Researcher: What surface does the binder cover on this bacterial DUSAM domain-containing protein? These are the starting sequences.

Target: MQAAIAAVHDEASRAEDTDWPQVLALYEVLMGLMDNPMVALNHAIATAMVHGPRAGLSLLEGLAREGRLEGNHRLDAVRAHLLERAGKTGAAVVHYRKAAERTTSLPERDYLLTQAARLSDEMA

Minibinder: DRRREIRAVIRRLRDLVKRMLRAFARDVDDESAQDFLRYARRRLDDDGDDVEPGLEALNAAFSMYFLRKRR

In silico complex, binder last:
């Protein structure tokens, strides 16, 4: 009884988990209407949230190979986060640091370096 | 036309992401993160129907939401 109630409550308390499929569907429509690498990046994020980090990482590999986001800190930030979710902590640290090097926003840089430091401490 | 369809999709995305940001903010007790999420929602409100500013607002807000969500 209590385990079943807790399980139902947990699902209900994560409303954004029911929203991610809608986000994905809308980005799929947008991908069909325009060719934009930032749309493709957010599409990969939504894919990862619905289908798991490996699916998102696969899309990111293709996007990175195209070169249109070369040097863009958001590509590295998203890659780092997906690697972290996939349990690839060492690789995630590398990409968090790359994203921090590439952003021009000091608050964003501080956040990304904090994530890298946190994960490095967890590995120790 | 295609441009009109793109604007409609962007508008639906803005509304949905704003709702997600508001829901996420209920679970965050860090005041700095709350201010950041409030700013992201406001930016989604302040952008007009132009495609490029709308995409940029979504990319910034979406990345901010995603990168801060650990579960």
């Amino acid at each position: 009884m209590q385990a079943a109630i807790a399980a139902v409550h947990d699902e209900a308390s994560r409303a954004e988990d029911t929203d991610w499929p809608q986000v994905l569907a809308l980005y799929e429509v947008l991908m069909g209407l325009m060719d934009n690498p930032m749309v493709a990046l957010n599409h990969a994020i939504a894919t990862a949230m619905v289908h798991g980090p490996r699916a998102g990482l696969s899309l990111l590999e293709g996007l990175a190979r195209e070169g249109r986001l070369e040097g863009n800190h958001r590509l590295d930030a998203v890659r780092a986060h997906l690697l972290e979710r996939a349990g690839k902590t060492g690789a995630a640290v590398v990409h968090y640091r790359k994203a921090a090097e590439r952003t021009t926003s000091l608050p964003e840089r501080d956040y990304l370096l904090t994530q890298a430091a946190r994960l490095s401490d967890e590995m120790a | 036309d295609r441009r009109r369809e793109i604007r409609a999709v962007i508008r639906r995305l803005r509304d949905l992401v704003k709702r997600m940001l508001r829901a996420f903010a209920r679970d965050v007790d860090d005041e700095s993160a709350q201010d950041f999420l409030r700013y992201a929602r406001r930016r989604l409100d302040d952008d007009g129907d132009d495609v490029e500013p709308g995409l940029e607002a979504l990319n910034a807000a979406f990345s901010m939401y995603f990168l801060r969500k650990r579960r």

Modeller: A mostly helical surface. Binder helix 1 lies along the target's V23, L26, L30 and L33, while helix 3 runs from the target's M34 past W20 and I45 to H81 and Y111. All structures and outcomes here are computed predictions, not measurements.

Researcher: What does mutating the binder to R19L/K69H do?

Modeller: Predicted affinity holds steady. R19 in helix 1 gives up its salt bridge to target D19, and K69 in the tail loop its bridge to target E16. H69 keeps the backbone hydrogen bonds to the target's H81 and R85. Both bridges seem dispensable.

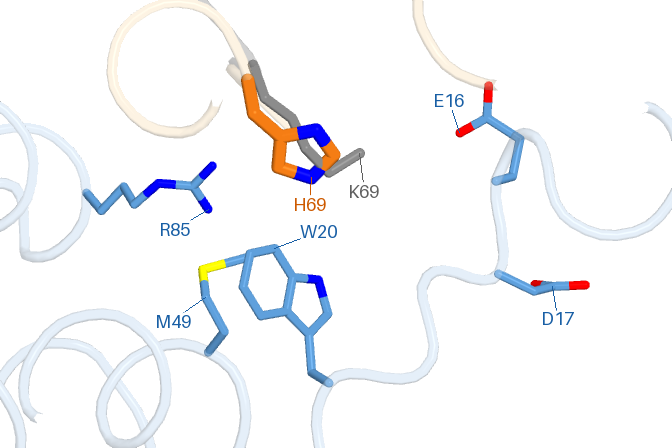
K69H near target E16, W20 and R85, with the old side chain gray, the new one orange and target residues blue. Here and below, any dashes link polar atoms that lie close in one sampled model; the text goes by what most predictions agree on, which may be fewer bonds.

Researcher: And R2Y/L16E, in helix 1?

Modeller: The calculation has no preference. Y2 rests on target L33 as arginine does. L16 lies against the target's D19, Q22 and V23, whereas charged E16 only grazes Q22, so that packing appears to matter little.

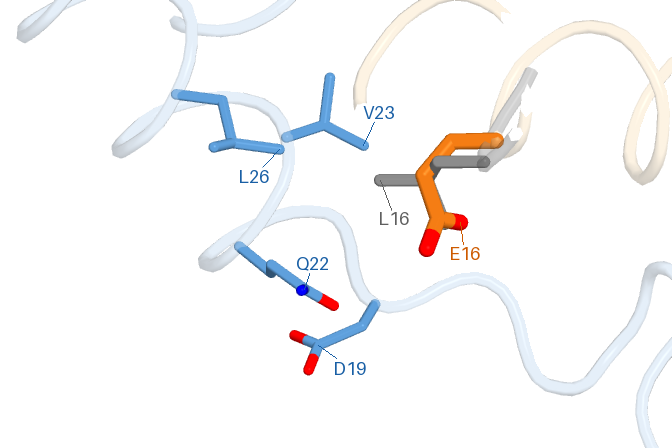
L16E beside target D19, Q22, V23 and L26.

Researcher: What about L13F/L55F?

Modeller: Predicted affinity falls sharply, and the pose shifts. In helix 1, F13 keeps the target's V23 and Y27 but loses L26 and L30. In helix 3, F55 leaves target M34 for M38 and N42, retaining V39. The rings may be too bulky for these leucine sites, though either could be responsible.

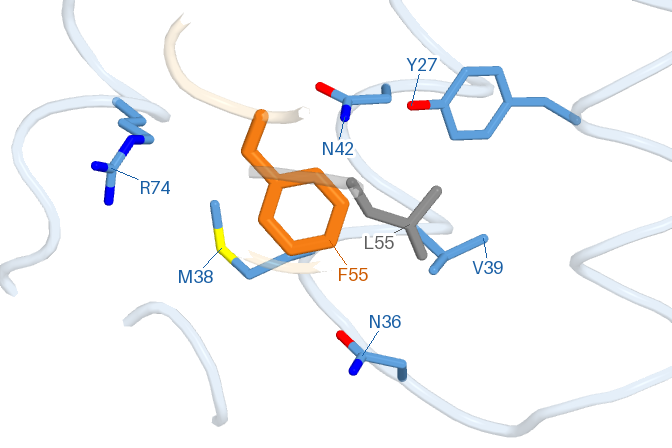
L55F near target M38, V39 and N42, with the old binder laid onto the new pose.

Researcher: How does R68I/R70W fare?

Modeller: It ties with the parent in silico. I68, ending helix 3, still leans on target Y111. In the tail, W70 removes a positive charge near target R118 and packs against M49, H81 and R85. That looks helpful, yet brings no net predicted gain.

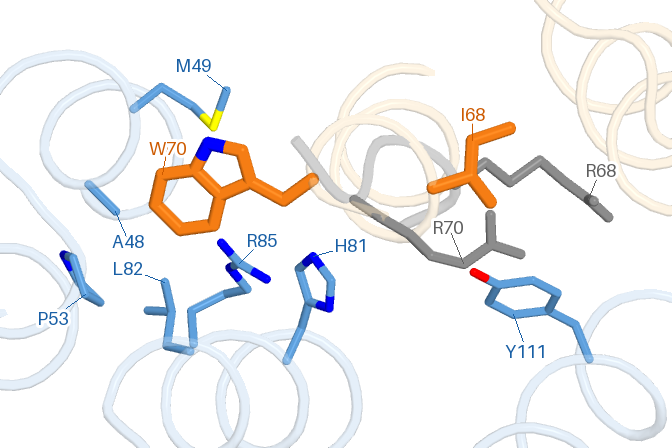
R70W and R68I with target M49, H81, R85 and Y111.

Researcher: Take L58P/F66Y, in helix 3.

Modeller: The pair underperforms in silico, with a shifted pose. F66 nestles among the target's I45, M49, V78, H81 and L82, but Y66 packs only against R85. Its hydroxyl may suit that greasy pocket poorly. Proline could also distort the helix, so the cause is unresolved.

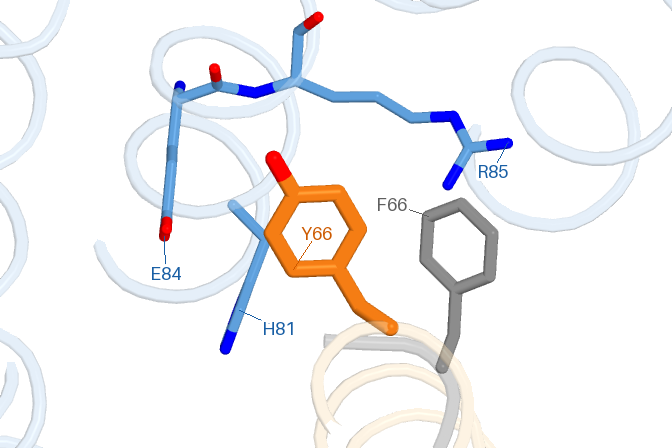
F66Y near target H81, E84 and R85, with the old binder laid onto the new pose.

Researcher: What happens with I6T/R12H?

Modeller: Predicted affinity is essentially unchanged. The smaller, polar T6 only brushes the target's L33 and M34, where isoleucine packs, and H12 stays on target L26. This end of helix 1 seems forgiving.

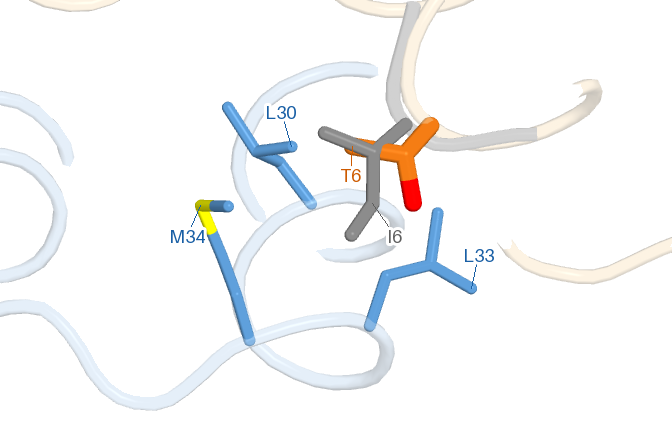
I6T beside target L30, L33 and M34.

Researcher: And S32A/K69S?

Modeller: It comes out level in the prediction. Position 32, in helix 2, has no lasting target contact either way. S69 hydrogen-bonds to target R85 but lacks the bridge to E16, again suggesting that lysine is unnecessary.

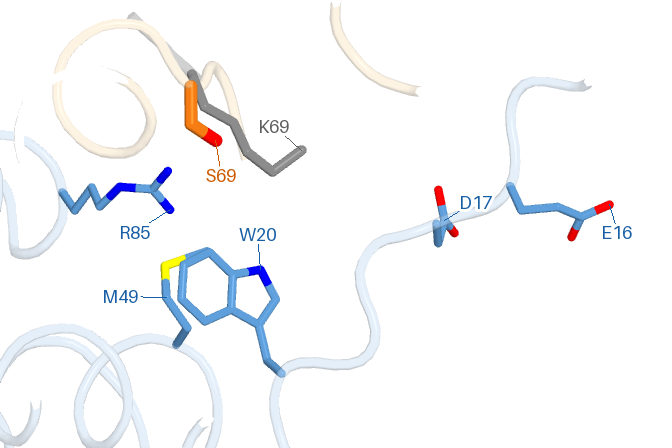
K69S near target E16, W20 and R85.

Researcher: How about R12Q/V51T?

Modeller: The calculation rates it alongside the parent. Q12 covers target L26 much as arginine does, so that contact apparently needs no charge. In helix 3, T51 loses only a glancing touch on target M34.

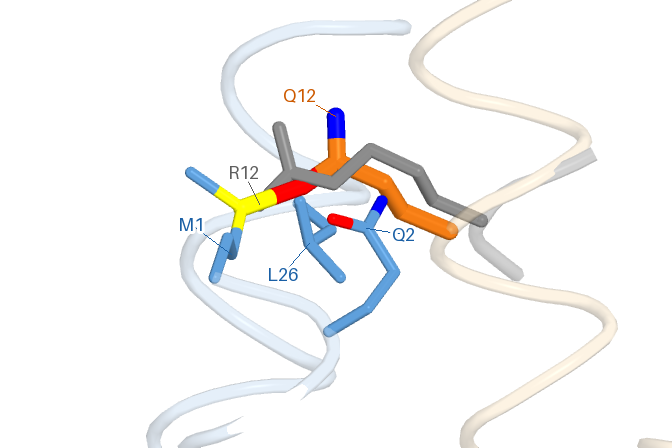
R12Q with target M1, Q2 and L26.

Researcher: What does A23E/K69L do?

Modeller: Predicted affinity rises, and this becomes the parent. L69 trades the bridge to target E16 for packing on W20, keeping a backbone hydrogen bond to R85. Leucine against an indole ring is a plausible gain. E23, in helix 1, makes no steady target contact, but its contribution cannot be separated.

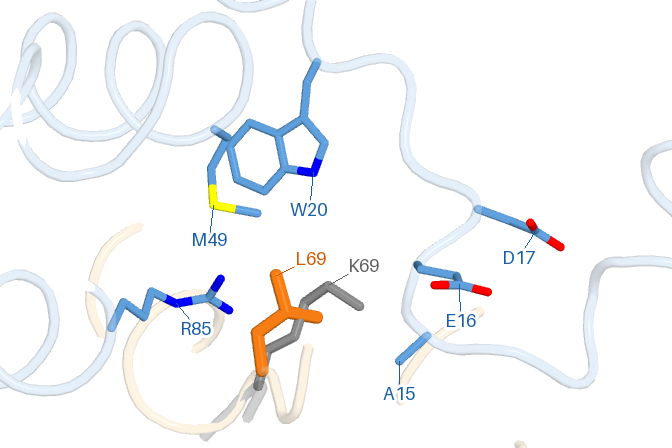
K69L beside target E16, W20 and R85.

Researcher: From that parent, R12N/D27L?

Modeller: It is disfavored by the calculation. N12 still meets target L26, and the binder's L27, in helix 1, just reaches target A12. Binder E56 loses its bridge to target R74, but that also happens harmlessly with I6T/R12H. The contacts leave this result unexplained.

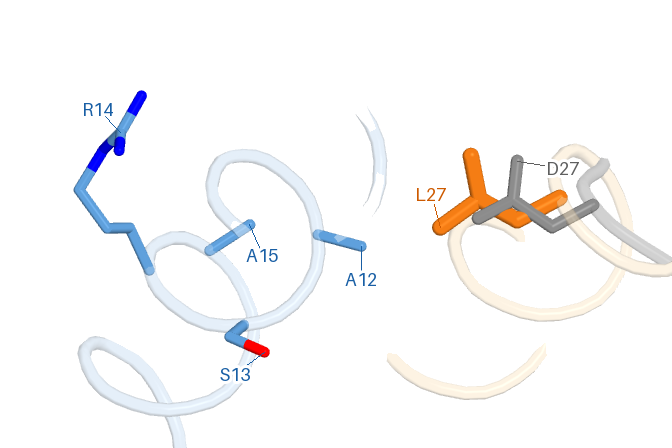
D27L near target A12, S13, R14 and A15.

Researcher: And S63A/R68L, in helix 3?

Modeller: This step outperforms the parent in silico and replaces it. A63 packs against target R74, which serine only skims, and L68 stays on target Y111. Helix 2 also settles onto Y111 through A33 and F36, while binder L13 and M20 lose target V23. Less polar, helix-friendly side chains may seat the binder better, though neither mutation is tested alone.

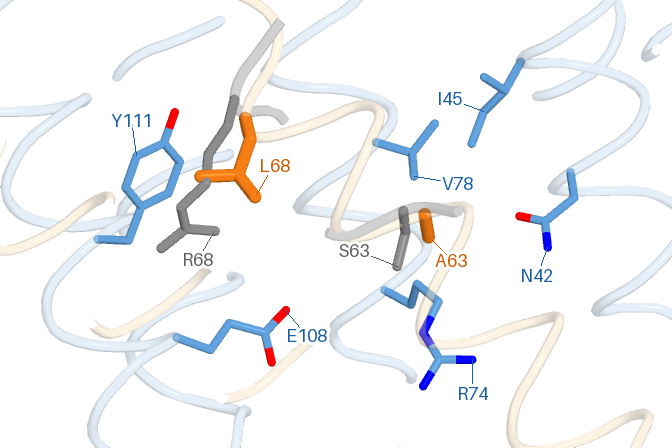
S63A and R68L with target I45, R74, V78 and Y111.

Researcher: What about L58F/R70Y on that background?

Modeller: It comes out far behind in the prediction. F58, in helix 3, scarcely reaches target Y27, while Y70 leaves the vicinity of target R118 for M49 and R85. Since tryptophan is tolerated at 70 in an earlier parent, I suspect bulk at 58 disturbs the binder's own packing, but the contacts cannot establish that.

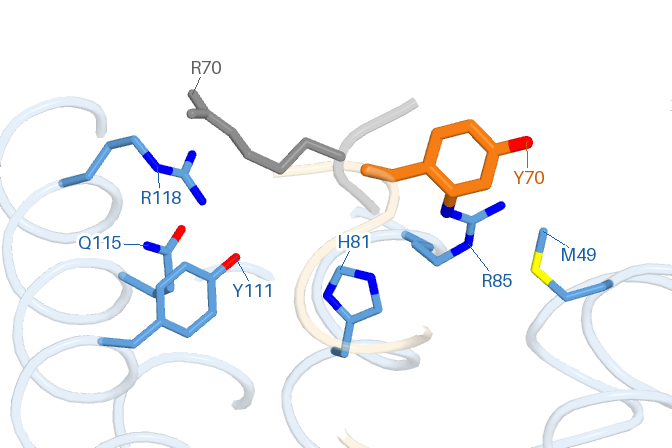
R70Y near target M49, H81, R85 and R118.

Researcher: How does S32T/F36Y do in helix 2?

Modeller: Predicted affinity stays about the same. T32 packs against the target's D110 and Y111, and Y36 adds a hydrogen bond to target E108 while keeping its ring contacts. Competition from water may cancel that bond's benefit.

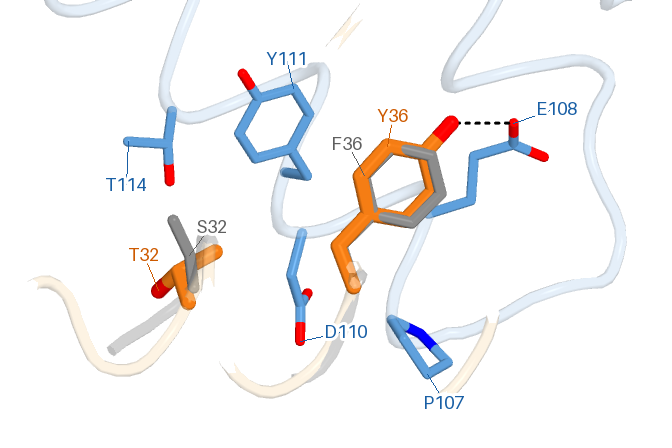
F36Y and S32T with target E108, D110 and Y111.

Researcher: And V9T/L16I?

Modeller: Neither version is favored by the calculation. T9, shaped much like valine, keeps the target's L26 and L30 and adds V29. I16 remains on target Q22. Similar shapes seem sufficient here in helix 1.

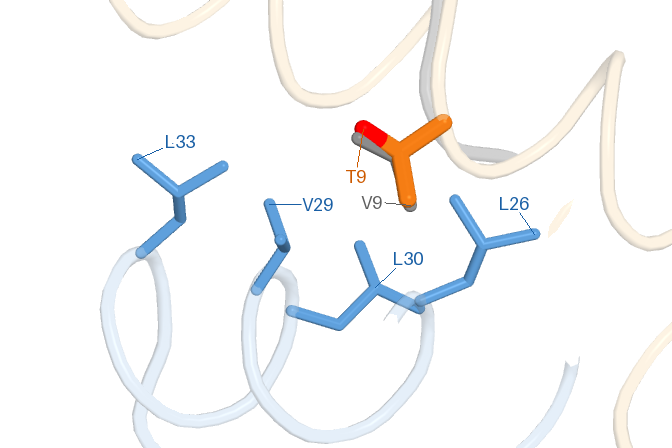
V9T beside target L26, V29, L30 and L33.

Researcher: What follows from L58H/L69V?

Modeller: Predicted affinity is lower. The shorter V69 keeps its backbone hydrogen bonds to the target's H81 and R85 but no longer reaches W20. H58 hardly meets target Y27. Either the lost packing or a polar ring at 58 could be responsible.

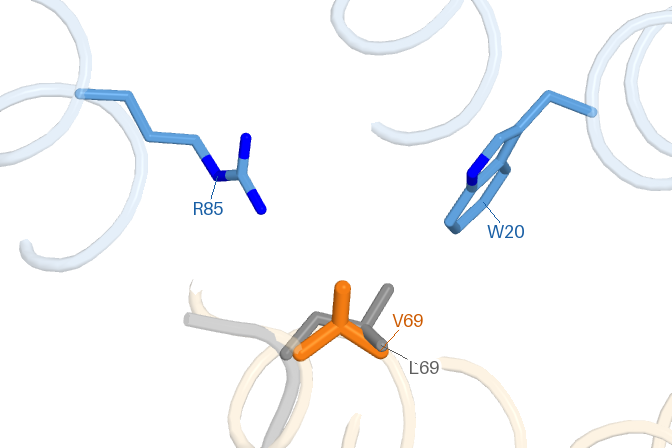
L69V with target W20 and R85.

Researcher: How about E5A/D35R?

Modeller: It matches the parent in silico. A5, in helix 1, still touches target L33, so glutamate's charge appears unneeded. R35, in helix 2, only skirts the target's P107 and D110, perhaps too loosely for the charge reversal to matter.

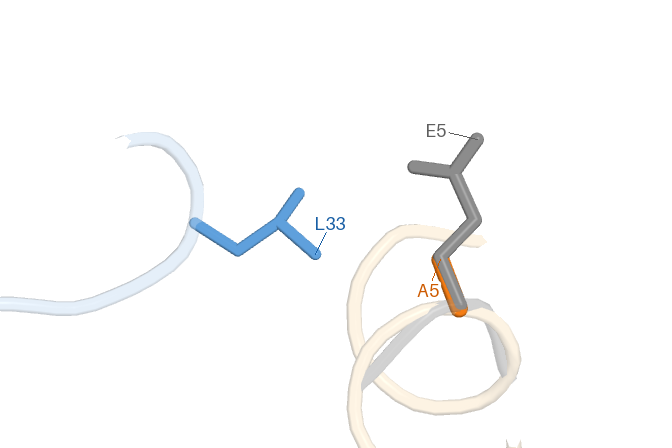
E5A beside target L33.

Researcher: And L58V/Y65K?

Modeller: Predicted affinity shows no clear change. In helix 3, K65 exchanges packing on target W20 and a hydrogen bond to T18 for a salt bridge with E16, possibly an even trade. V58 lightly touches target Y27, and a smaller aliphatic side chain seems acceptable there.

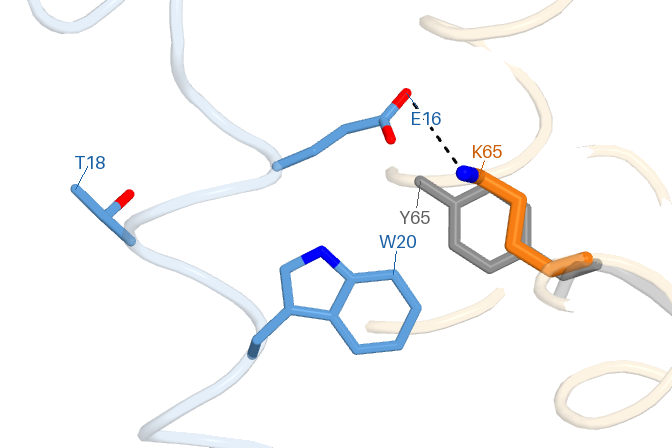
Y65K near target E16, T18 and W20.

Researcher: Which design is best overall?

Modeller: The one carrying A23E/S63A/R68L/K69L. Its predicted affinity is far higher than the starting design's, and its interface is modelled with confidence.

Final sequence: DRRREIRAVIRRLRDLVKRMLREFARDVDDESAQDFLRYARRRLDDDGDDVEPGLEALNAAFAMYFLLLRR

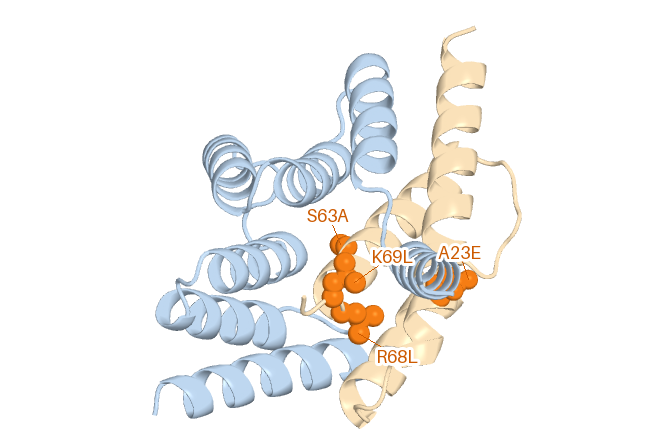
The final complex, with the target pale blue, the binder pale orange and side chains that differ from the start as orange spheres.

Researcher: So what does this target want from a binder?

Modeller: The predictions favor a hydrophobic helix 3 face: F66 in the pocket around target I45, M49 and L82, and the unmutated F62 against target W20, Y27 and I45. They favor keeping leucine at 13, on target L26 and Y27, and at 55, on M34 and V39. The gains come with alanine at 63 against target R74, leucine at 68 on Y111 and leucine at 69 on W20, whose backbone also bonds to R85. Binder positions 2, 5, 6, 9 and 16 accept the changes tried, and the salt bridges to target E16 and D19 appear optional.

The calculations argue against phenylalanine at 13 and 55 together, and against the pairs placing proline, phenylalanine or histidine at 58, which also bring Y66, Y70 and V69 respectively. R12N/D27L is disfavored too. Because every step changes two residues, these preferences apply most firmly to the pairs.